# Replacements in a nanobody directed at a SnoaL-like protein

The target was a SnoaL-like domain-containing protein from Teratosphaeria, and the sequence used may represent a single domain of it.

Target sequence: MRTAIIISTLAFVSAAIAGGGDNNDRPYHDSLSQSQAEEIVGKFSAVLSGHGYQGMTINQTAQSVVAQDYVEYSQSLQSLEGVPLGGPTATSYKEWYDRVTAHPTADIVTNEVLVAGDHNILWSWTFPHIGSSQYEVSGFALLRIDSEQKICQRKFEFNSLAWALDLNALKKFCSS

Starting nanobody (both chains are numbered sequentially): EVQLVESGGGLVQAGGSLRLSCVASGIDIEGANIAWYRQPPGNERDWVATIYGERTYYADSVKGRFTVSRDNAKNTLYLQMNSLEPEDTATYYCWDFVSNIWGQGTLVTVSS

A model of the two together, with the target as the first chain:
């Protein structure tokens, strides 16, 4: 009784494969090179600090390096901003880009760019100052890179106490 | 330079409603993460609500009664306060985290 169903399923699968298949997925089996990872970080850090990359506008740079389905996570950012921990801090390119362009950061210093596995970048960075220049803020980002060599996921954590102190933004009300 | 100006406070009877406004300049409200805080008389400032990208967060004490929203064309954040209780009496402030700028505040008094 089940033989006819199995044969039909196998025939469809075989025909699709034999028919040359839709190769719309670019091969995702090439590892990122160090120079590719550095270029991705260079573009991303430029956008975060309110700049375009190498003659591109900020908008052109951002579109070239961040995926439309970008998702972001940071409990450091959530605690710093006083919102509940857990869940994403951005769920789209638009949400991320609107935030970045409303509040570009100071220039970011890249400490290290490490390729991790085939398609991840561990990025070590420092803000020399956010506000008063009393405290530098260091952190790490894990960047997941998609088949178009764009950042589709960012998980980042940083010294949120240093950030709050340098901005004088601890969650205490101003006295008088 | 970032500036935030609250308005819409006043005297209201318990069970009533008010809408507070926070007009921003020097930032684009669409991309900003802005919070509402309140300071009851003689007490510390308490967190009320935050608009954070496409998400909103509320303190337990105001969930279901208060709603935060924004009007990007007017560069304005709103706090709609319904079913007001005397415990909601406070000066209400908006706060931009990144700039660490507070507004001057607007007083809400809820009478029994």
């Amino acid at each position: 009784m089940r033989t006819a169903i199995i044969i039909s399923t196998l025939a469809f699968v075989s025909a699709a494969i034999a028919g040359g298949g839709d190769n719309n997925d670019r091969p995702y089996h090439d590892s990122l090179s160090q120079s590719q990872a550095e270029e991705i970080v260079g573009k991303f850090s430029a956008v975060l600090s309110g700049h375009g990359y190498q003659g591109m506008t900020i908008n052109q740079t951002a579109q070239s390096v961040v995926a439309q389905d970008y998702v972001e996570y940071s409990q450091s950012l959530q605690s710093l901003e006083g919102v509940p921990l857990g869940g994403p801090t951005a769920t789209s390119y638009k949400e991320w880009y609107d935030r970045v362009t409303a509040h570009p950061t100071a220039d970011i210093v890249t400490n290290e760019v490490l390729v991790a596995g085939d398609h991840n970048i561990l990025w070590s960075w420092t803000f020399p100052h956010i506000g008063s220049s009393q405290y530098e803020v260091s952190g790490f980002a894990l960047l997941r890179i998609d088949s178009e060599q764009k950042i589709c996921q960012r998980k980042f954590e940083f010294n949120s106490l240093a950030w709050a102190l340098d901005l004088n933004a601890l969650k205490k009300f101003c006295s008088s | 330079e970032v500036q935030l100006v609250e308005s819409g406070g006043g005297l209201v009877q318990a069970g009533g409603s008010l809408r507070l406004s926070c007009v921003a300049s020097g930032i684009d409200i669409e991309g900003a993460n802005i919070a509402w805080y309140r300071q009851p008389p003689g007490n510390e400032r308490d967190w009320v609500a935050t608009i954070y990208g496409e998400r909103t967060y509320y303190a337990d004490s105001v969930k279901g009664r208060f709603t935060v929203s924004r009007d990007n064309a007017k560069n304005t954040l709103y706090l709609q306060m319904n079913s007001l209780e005397p415990e909601d009496t406070a000066t209400y402030y908006c706060w931009d985290f990144v700039s660490n700028i507070w507004g001057q505040g607007t007083l809400v008094t809820v009478s029994s």

All structures and effects described here were predicted by computation and assessed at the modelled interface, and none was measured.

## The CDR1 and CDR2 loops

The first step, A32S in the nanobody's CDR1, was predicted to be deleterious relative to the starting sequence. The replacement added a hydroxyl group to a small side chain. Neither version could be placed on the target with confidence, so no contact could account for the difference. The starting sequence remained the working design, meaning the best so far and the basis for the next step.

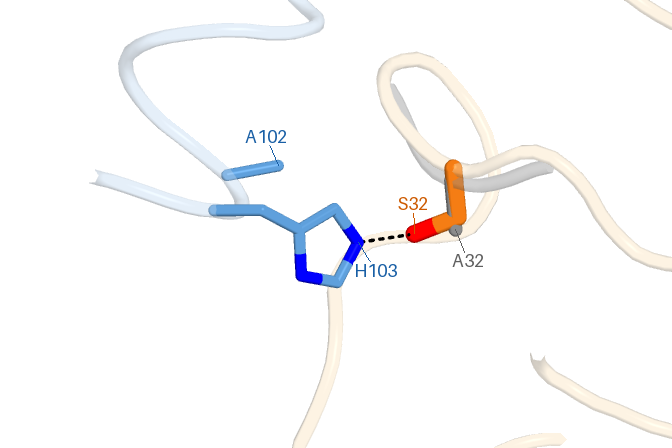
The A32S replacement near target Ala102 and His103, with the old side chain in gray, the new one in orange and target residues in blue. Here and below, any dashes link polar atoms that lie close in one sampled model; the description keeps to bonds found in a majority of the models.

Combining G31H in CDR1 with R55W in CDR2 gave a predicted loss. Two aromatic rings were introduced and a positive charge was removed, but the binding mode stayed uncertain. Neither replacement could be blamed individually, and both were discarded.

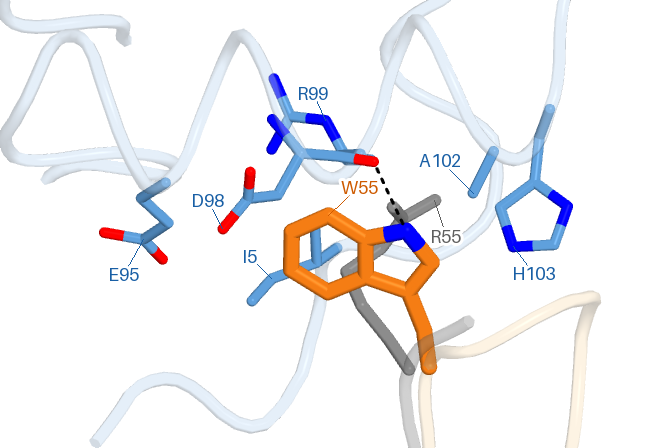
R55W, with the old nanobody superimposed on the new pose, beside target Ile5, Glu95, Asp98, Arg99, Ala102 and His103.

The pair I27R and R55G was predicted to be deleterious as well. It placed an arginine in CDR1 while removing one from CDR2, again without yielding a reliable complex. This pair and the previous one both sacrificed Arg55, but their accompanying replacements prevented any firm conclusion about it. The working design was unchanged.

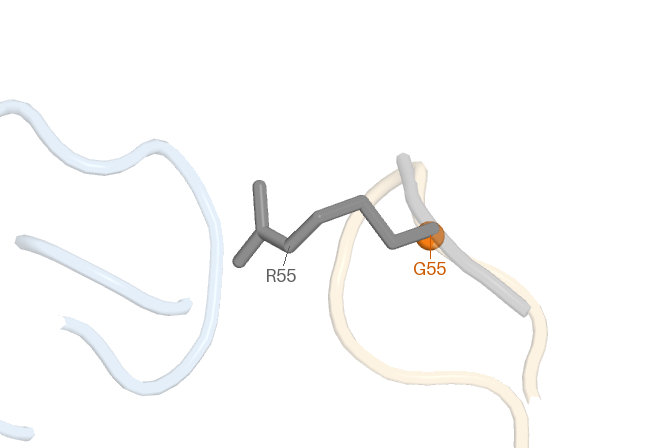
R55G, with the old nanobody superimposed on the new pose and no target residue near enough to be drawn.

A32G in CDR1, together with Y52R in CDR2, produced a large predicted gain and became the working design. The nanobody now adopted a defined position. Its Arg52 lay against the helical target residue Glu81, formed a salt bridge with it and hydrogen-bonded to the backbone of target Thr89. A long cationic side chain suited those partners, although it also came close to the positive charge of target Arg99. Nanobody Gly32 only grazed target His103. The salt bridge may have anchored the complex, or glycine may have eased the fit of CDR1, but the step did not separate these possibilities.

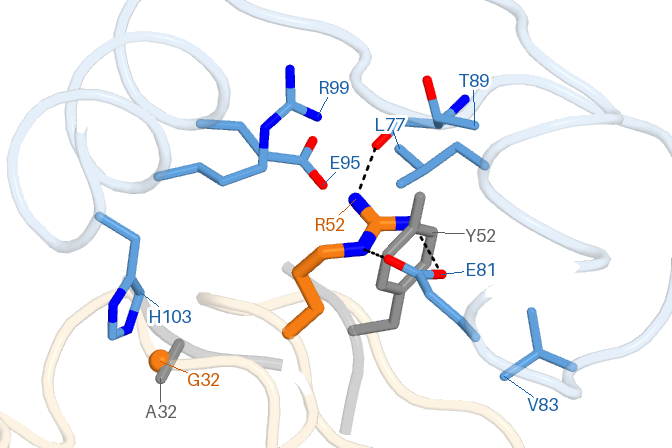
Y52R and A32G, shown with target Leu77, Glu81, Val83, Thr89, Glu95, Arg99 and His103.

## The surface from target Glu81 to Pro84

For N33G in CDR1 with Y57F in CDR2, the result was a large predicted loss. In the working design, nanobody Asn33 had rested against target Glu81 and hydrogen-bonded to it, while Tyr57 had covered the target loop residues Val83 and Pro84. After the replacements, the complex could no longer be modelled with confidence. Phenylalanine retained the ring, whereas glycine removed the whole amide side chain, which made the loss of Asn33 a plausible cause. A role for the tyrosine hydroxyl could not be excluded, and both original residues were kept.

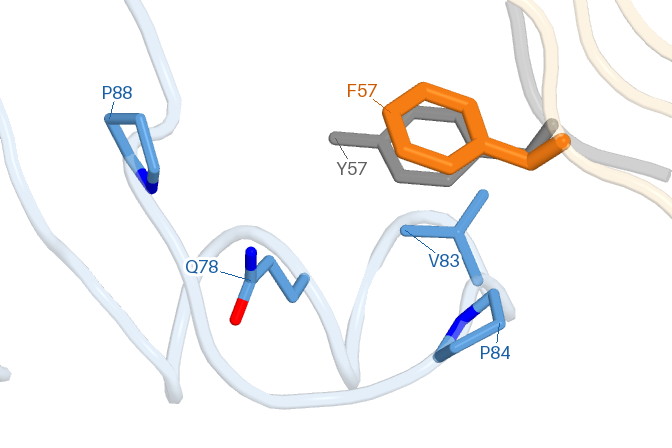
Y57F, shown with target Gln78, Val83, Pro84 and Pro88.

T50H, in CDR2, was predicted to be neutral. The nanobody's threonine had touched only target Val83, whereas the larger histidine also reached Glu81, and nanobody Arg52 gained a contact with target Leu77. The broader contact brought no evident advantage, so Thr50 stayed.

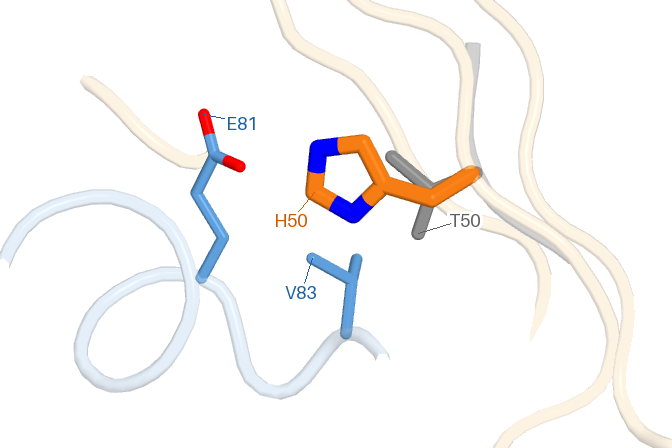
T50H beside target Glu81 and Val83.

The next step joined R52N in CDR2 with V98Y in CDR3 and was predicted to be beneficial. Nanobody Asn52 hydrogen-bonded to target Glu81, giving up the arginine's salt bridge and its bond to Thr89 but also escaping the like charge of Arg99. Nanobody Tyr98 lay against target His103, as valine had, now with an aromatic ring. Elsewhere, the backbone of nanobody Gly31 gained a hydrogen bond to His103, while nanobody Asn100 lost one to the backbone of target Leu167.

Relief of charge repulsion and a better fit around His103 were both reasonable explanations, and neither replacement could be credited alone. The salt bridge at position 52 was evidently dispensable in this combination. Both replacements entered the working design.

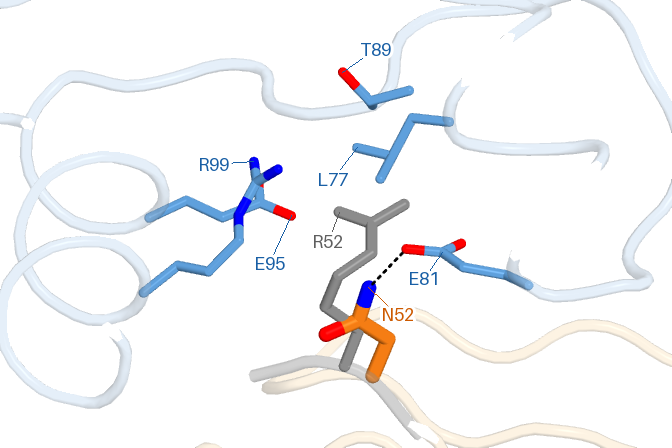
R52N, shown with target Leu77, Glu81, Thr89, Glu95 and Arg99.

## The CDR2 and CDR3 contacts at positions 55 and 100

R55N, made alone in CDR2, was predicted to be strongly deleterious. Nanobody Arg55 had extended along target Thr89, Ala90 and Glu95, forming hydrogen bonds to the Thr89 backbone and to Thr91, as well as a salt bridge with Glu95. With asparagine in its place, no dependable binding mode remained. The shorter, uncharged amide presumably could not span the loop and the adjoining helix or complement the glutamate. The earlier losses involving tryptophan and glycine were consistent with a need for arginine here, and Arg55 was retained.

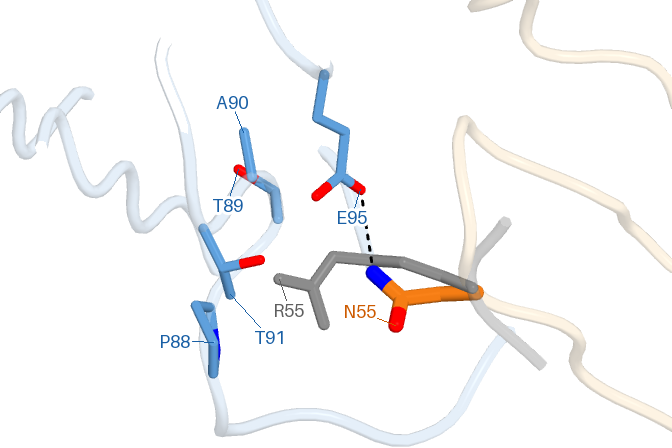
R55N, shown with target Pro88, Thr89, Ala90, Thr91 and Glu95.

In CDR3, N100D had a neutral predicted effect. The nanobody's asparagine and the similarly shaped aspartate both rested against target Ala169. This contact appeared indifferent to the added negative charge, and the working design kept Asn100.

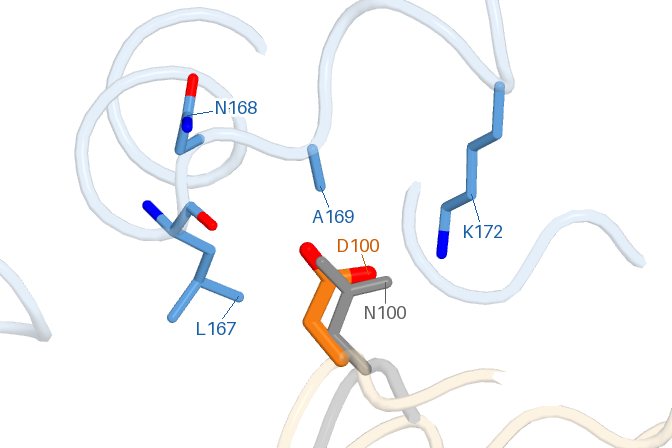
N100D, shown with target Leu167, Asn168, Ala169 and Lys172.

## CDR1 and the region around target His103

G31Y in CDR1 yielded a predicted gain and was carried forward. Nanobody Gly31 had contributed only a backbone hydrogen bond to target His103. Tyrosine preserved that bond and added contacts with Asp98 and Ala102 on the preceding target helix. The benefit probably came from covering surface that glycine, having no side chain, had left unused.

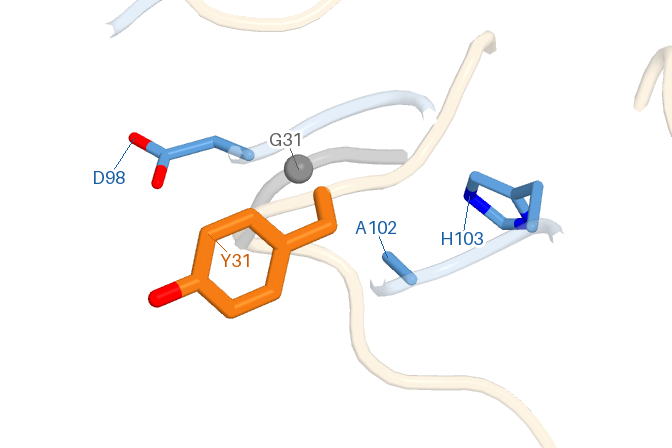
G31Y beside target Asp98, Ala102 and His103.

A further replacement at that position, Y31I, was predicted to be neutral. The nanobody's isoleucine kept the contact with target Ala102 but lost both the contact with Asp98 and the backbone bond to His103. A hydrogen bond from framework Tyr37 to target Lys172 also disappeared. That these losses cost so little suggested that nonpolar contact with Ala102 mattered more than the aromatic ring itself. With no advantage from isoleucine, Tyr31 remained.

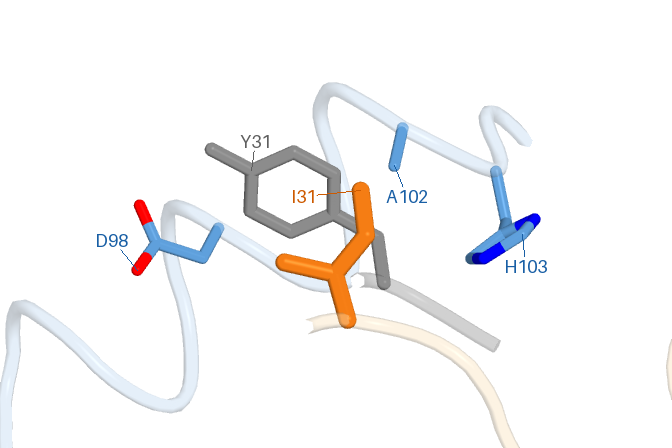
Y31I beside target Asp98, Ala102 and His103.

## Positions within CDR1 and CDR2

When T50H was repeated in the updated working design, it was predicted to be deleterious. Nanobody His50 again touched target Glu81 as well as the Val83 contacted by threonine, and this time it also hydrogen-bonded to the Glu81 backbone. The contacts alone did not explain the loss. Because the same replacement had earlier been neutral, its effect apparently depended on the intervening changes at positions 31, 52 and 98. Thr50 was kept.

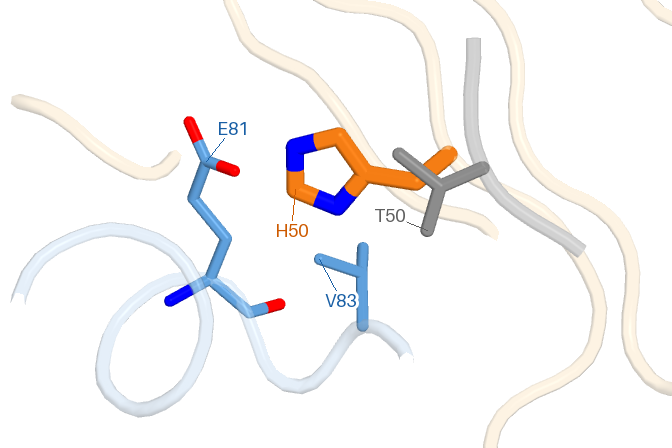
T50H in the updated design, beside target Glu81 and Val83.

A predicted loss followed I34M in CDR1. Neither side chain made a consistent contact with the target. Nearby, the backbone of nanobody Glu30 gained a hydrogen bond to target His103, and nanobody Asn33 gained packing against target Glu81, but these additions did not account for the result. Exchanging a branched side chain for a flexible one may have disturbed the loop's internal support. The replacement was dropped.

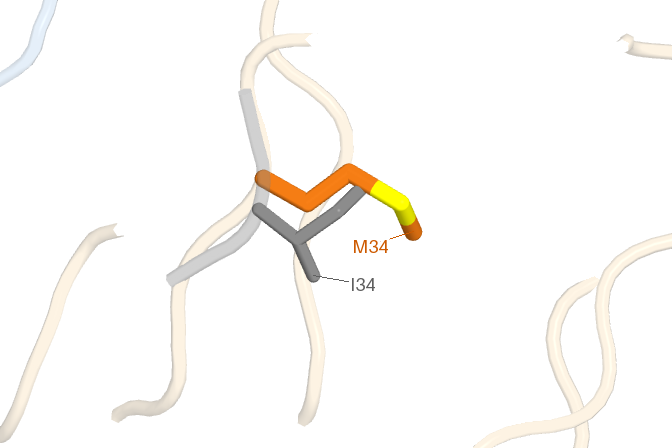
I34M, with no target residue near enough to be drawn.

D28Q in CDR1, combined with T50H in CDR2, was predicted to be deleterious. Nanobody position 28 had no persistent target contact as either aspartate or glutamine, while His50 once more extended the Val83 contact to include target Glu81. T50H had been unfavorable by itself in this background and might have sufficed to cause the loss, leaving the effect of D28Q unresolved. Neither was adopted.

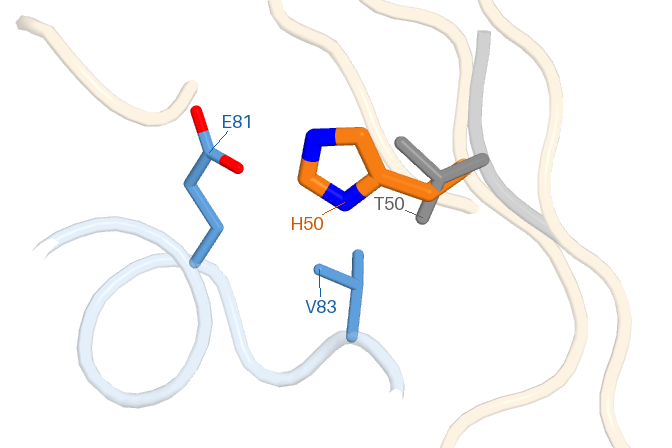
T50H from the pair with D28Q, beside target Glu81 and Val83.

G32S in CDR1 was predicted to be neutral and was not carried forward. Like glycine, the nanobody's serine made only marginal contact with target His103, while Trp95 in CDR3 gained a contact with target Glu81. Serine here had been unfavorable against the starting alanine, but that comparison had involved no reliable complex. In the working design, glycine did not appear to be essential.

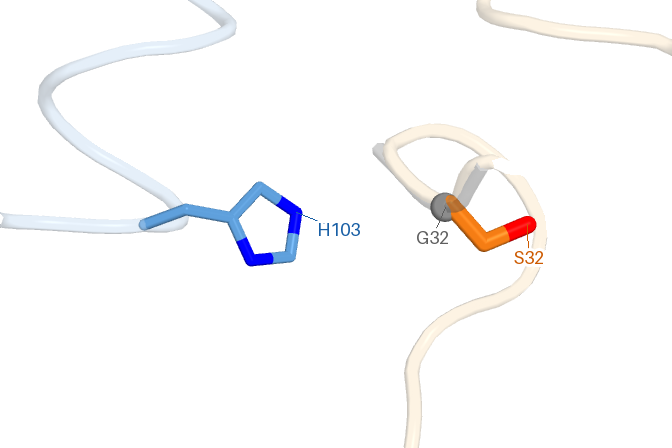
G32S beside target His103.

## The resulting interface

The best design overall carried G31Y, A32G, Y52N (by way of arginine) and V98Y. It represented a large predicted gain over the starting nanobody, although its interface was modelled with only moderate confidence.

Final nanobody: EVQLVESGGGLVQAGGSLRLSCVASGIDIEYGNIAWYRQPPGNERDWVATINGERTYYADSVKGRFTVSRDNAKNTLYLQMNSLEPEDTATYYCWDFYSNIWGQGTLVTVSS

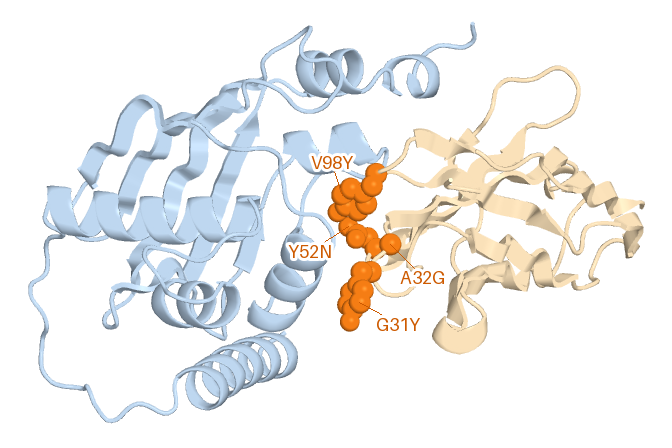
The whole final complex, with the target in pale blue, the nanobody in pale orange and side chains that differ from the start as orange spheres.

The predictions most clearly favored a long, positively charged side chain at nanobody position 55, where arginine linked the target's Thr89–Thr91 loop to Glu95. Around target Glu81, they favored neutral hydrogen-bonding partners in Asn33 and Asn52, although both were assessed only in paired replacements. Target Val83 and Pro84 were covered by nanobody Trp47 and Tyr57, with a compact Thr50 beside Val83. Near target Ala102 and His103, the favored arrangement was a substantial side chain at nanobody position 31, either tyrosine or isoleucine, with glycine or serine at 32 and Tyr98 alongside.

Other modelled contacts were never tested by replacement. Nanobody Phe97 lay against target Leu77, Leu80 and Glu81, nanobody Tyr37, Trp95 and Trp102 surrounded target Lys172, and nanobody Glu44 hydrogen-bonded to target Ser175. Nanobody Asn100 touched target Ala169 and bonded to the Asn168 backbone in the final model, and aspartate had been tolerated in its place.

The predictions argued against shortening and neutralizing nanobody Arg55, replacing Asn33 and Tyr57 together, enlarging Thr50 to histidine, or exchanging Ile34 for methionine. They favored side chains that complemented the local charge and shape of the target, and additional contacts alone did not ensure a predicted gain.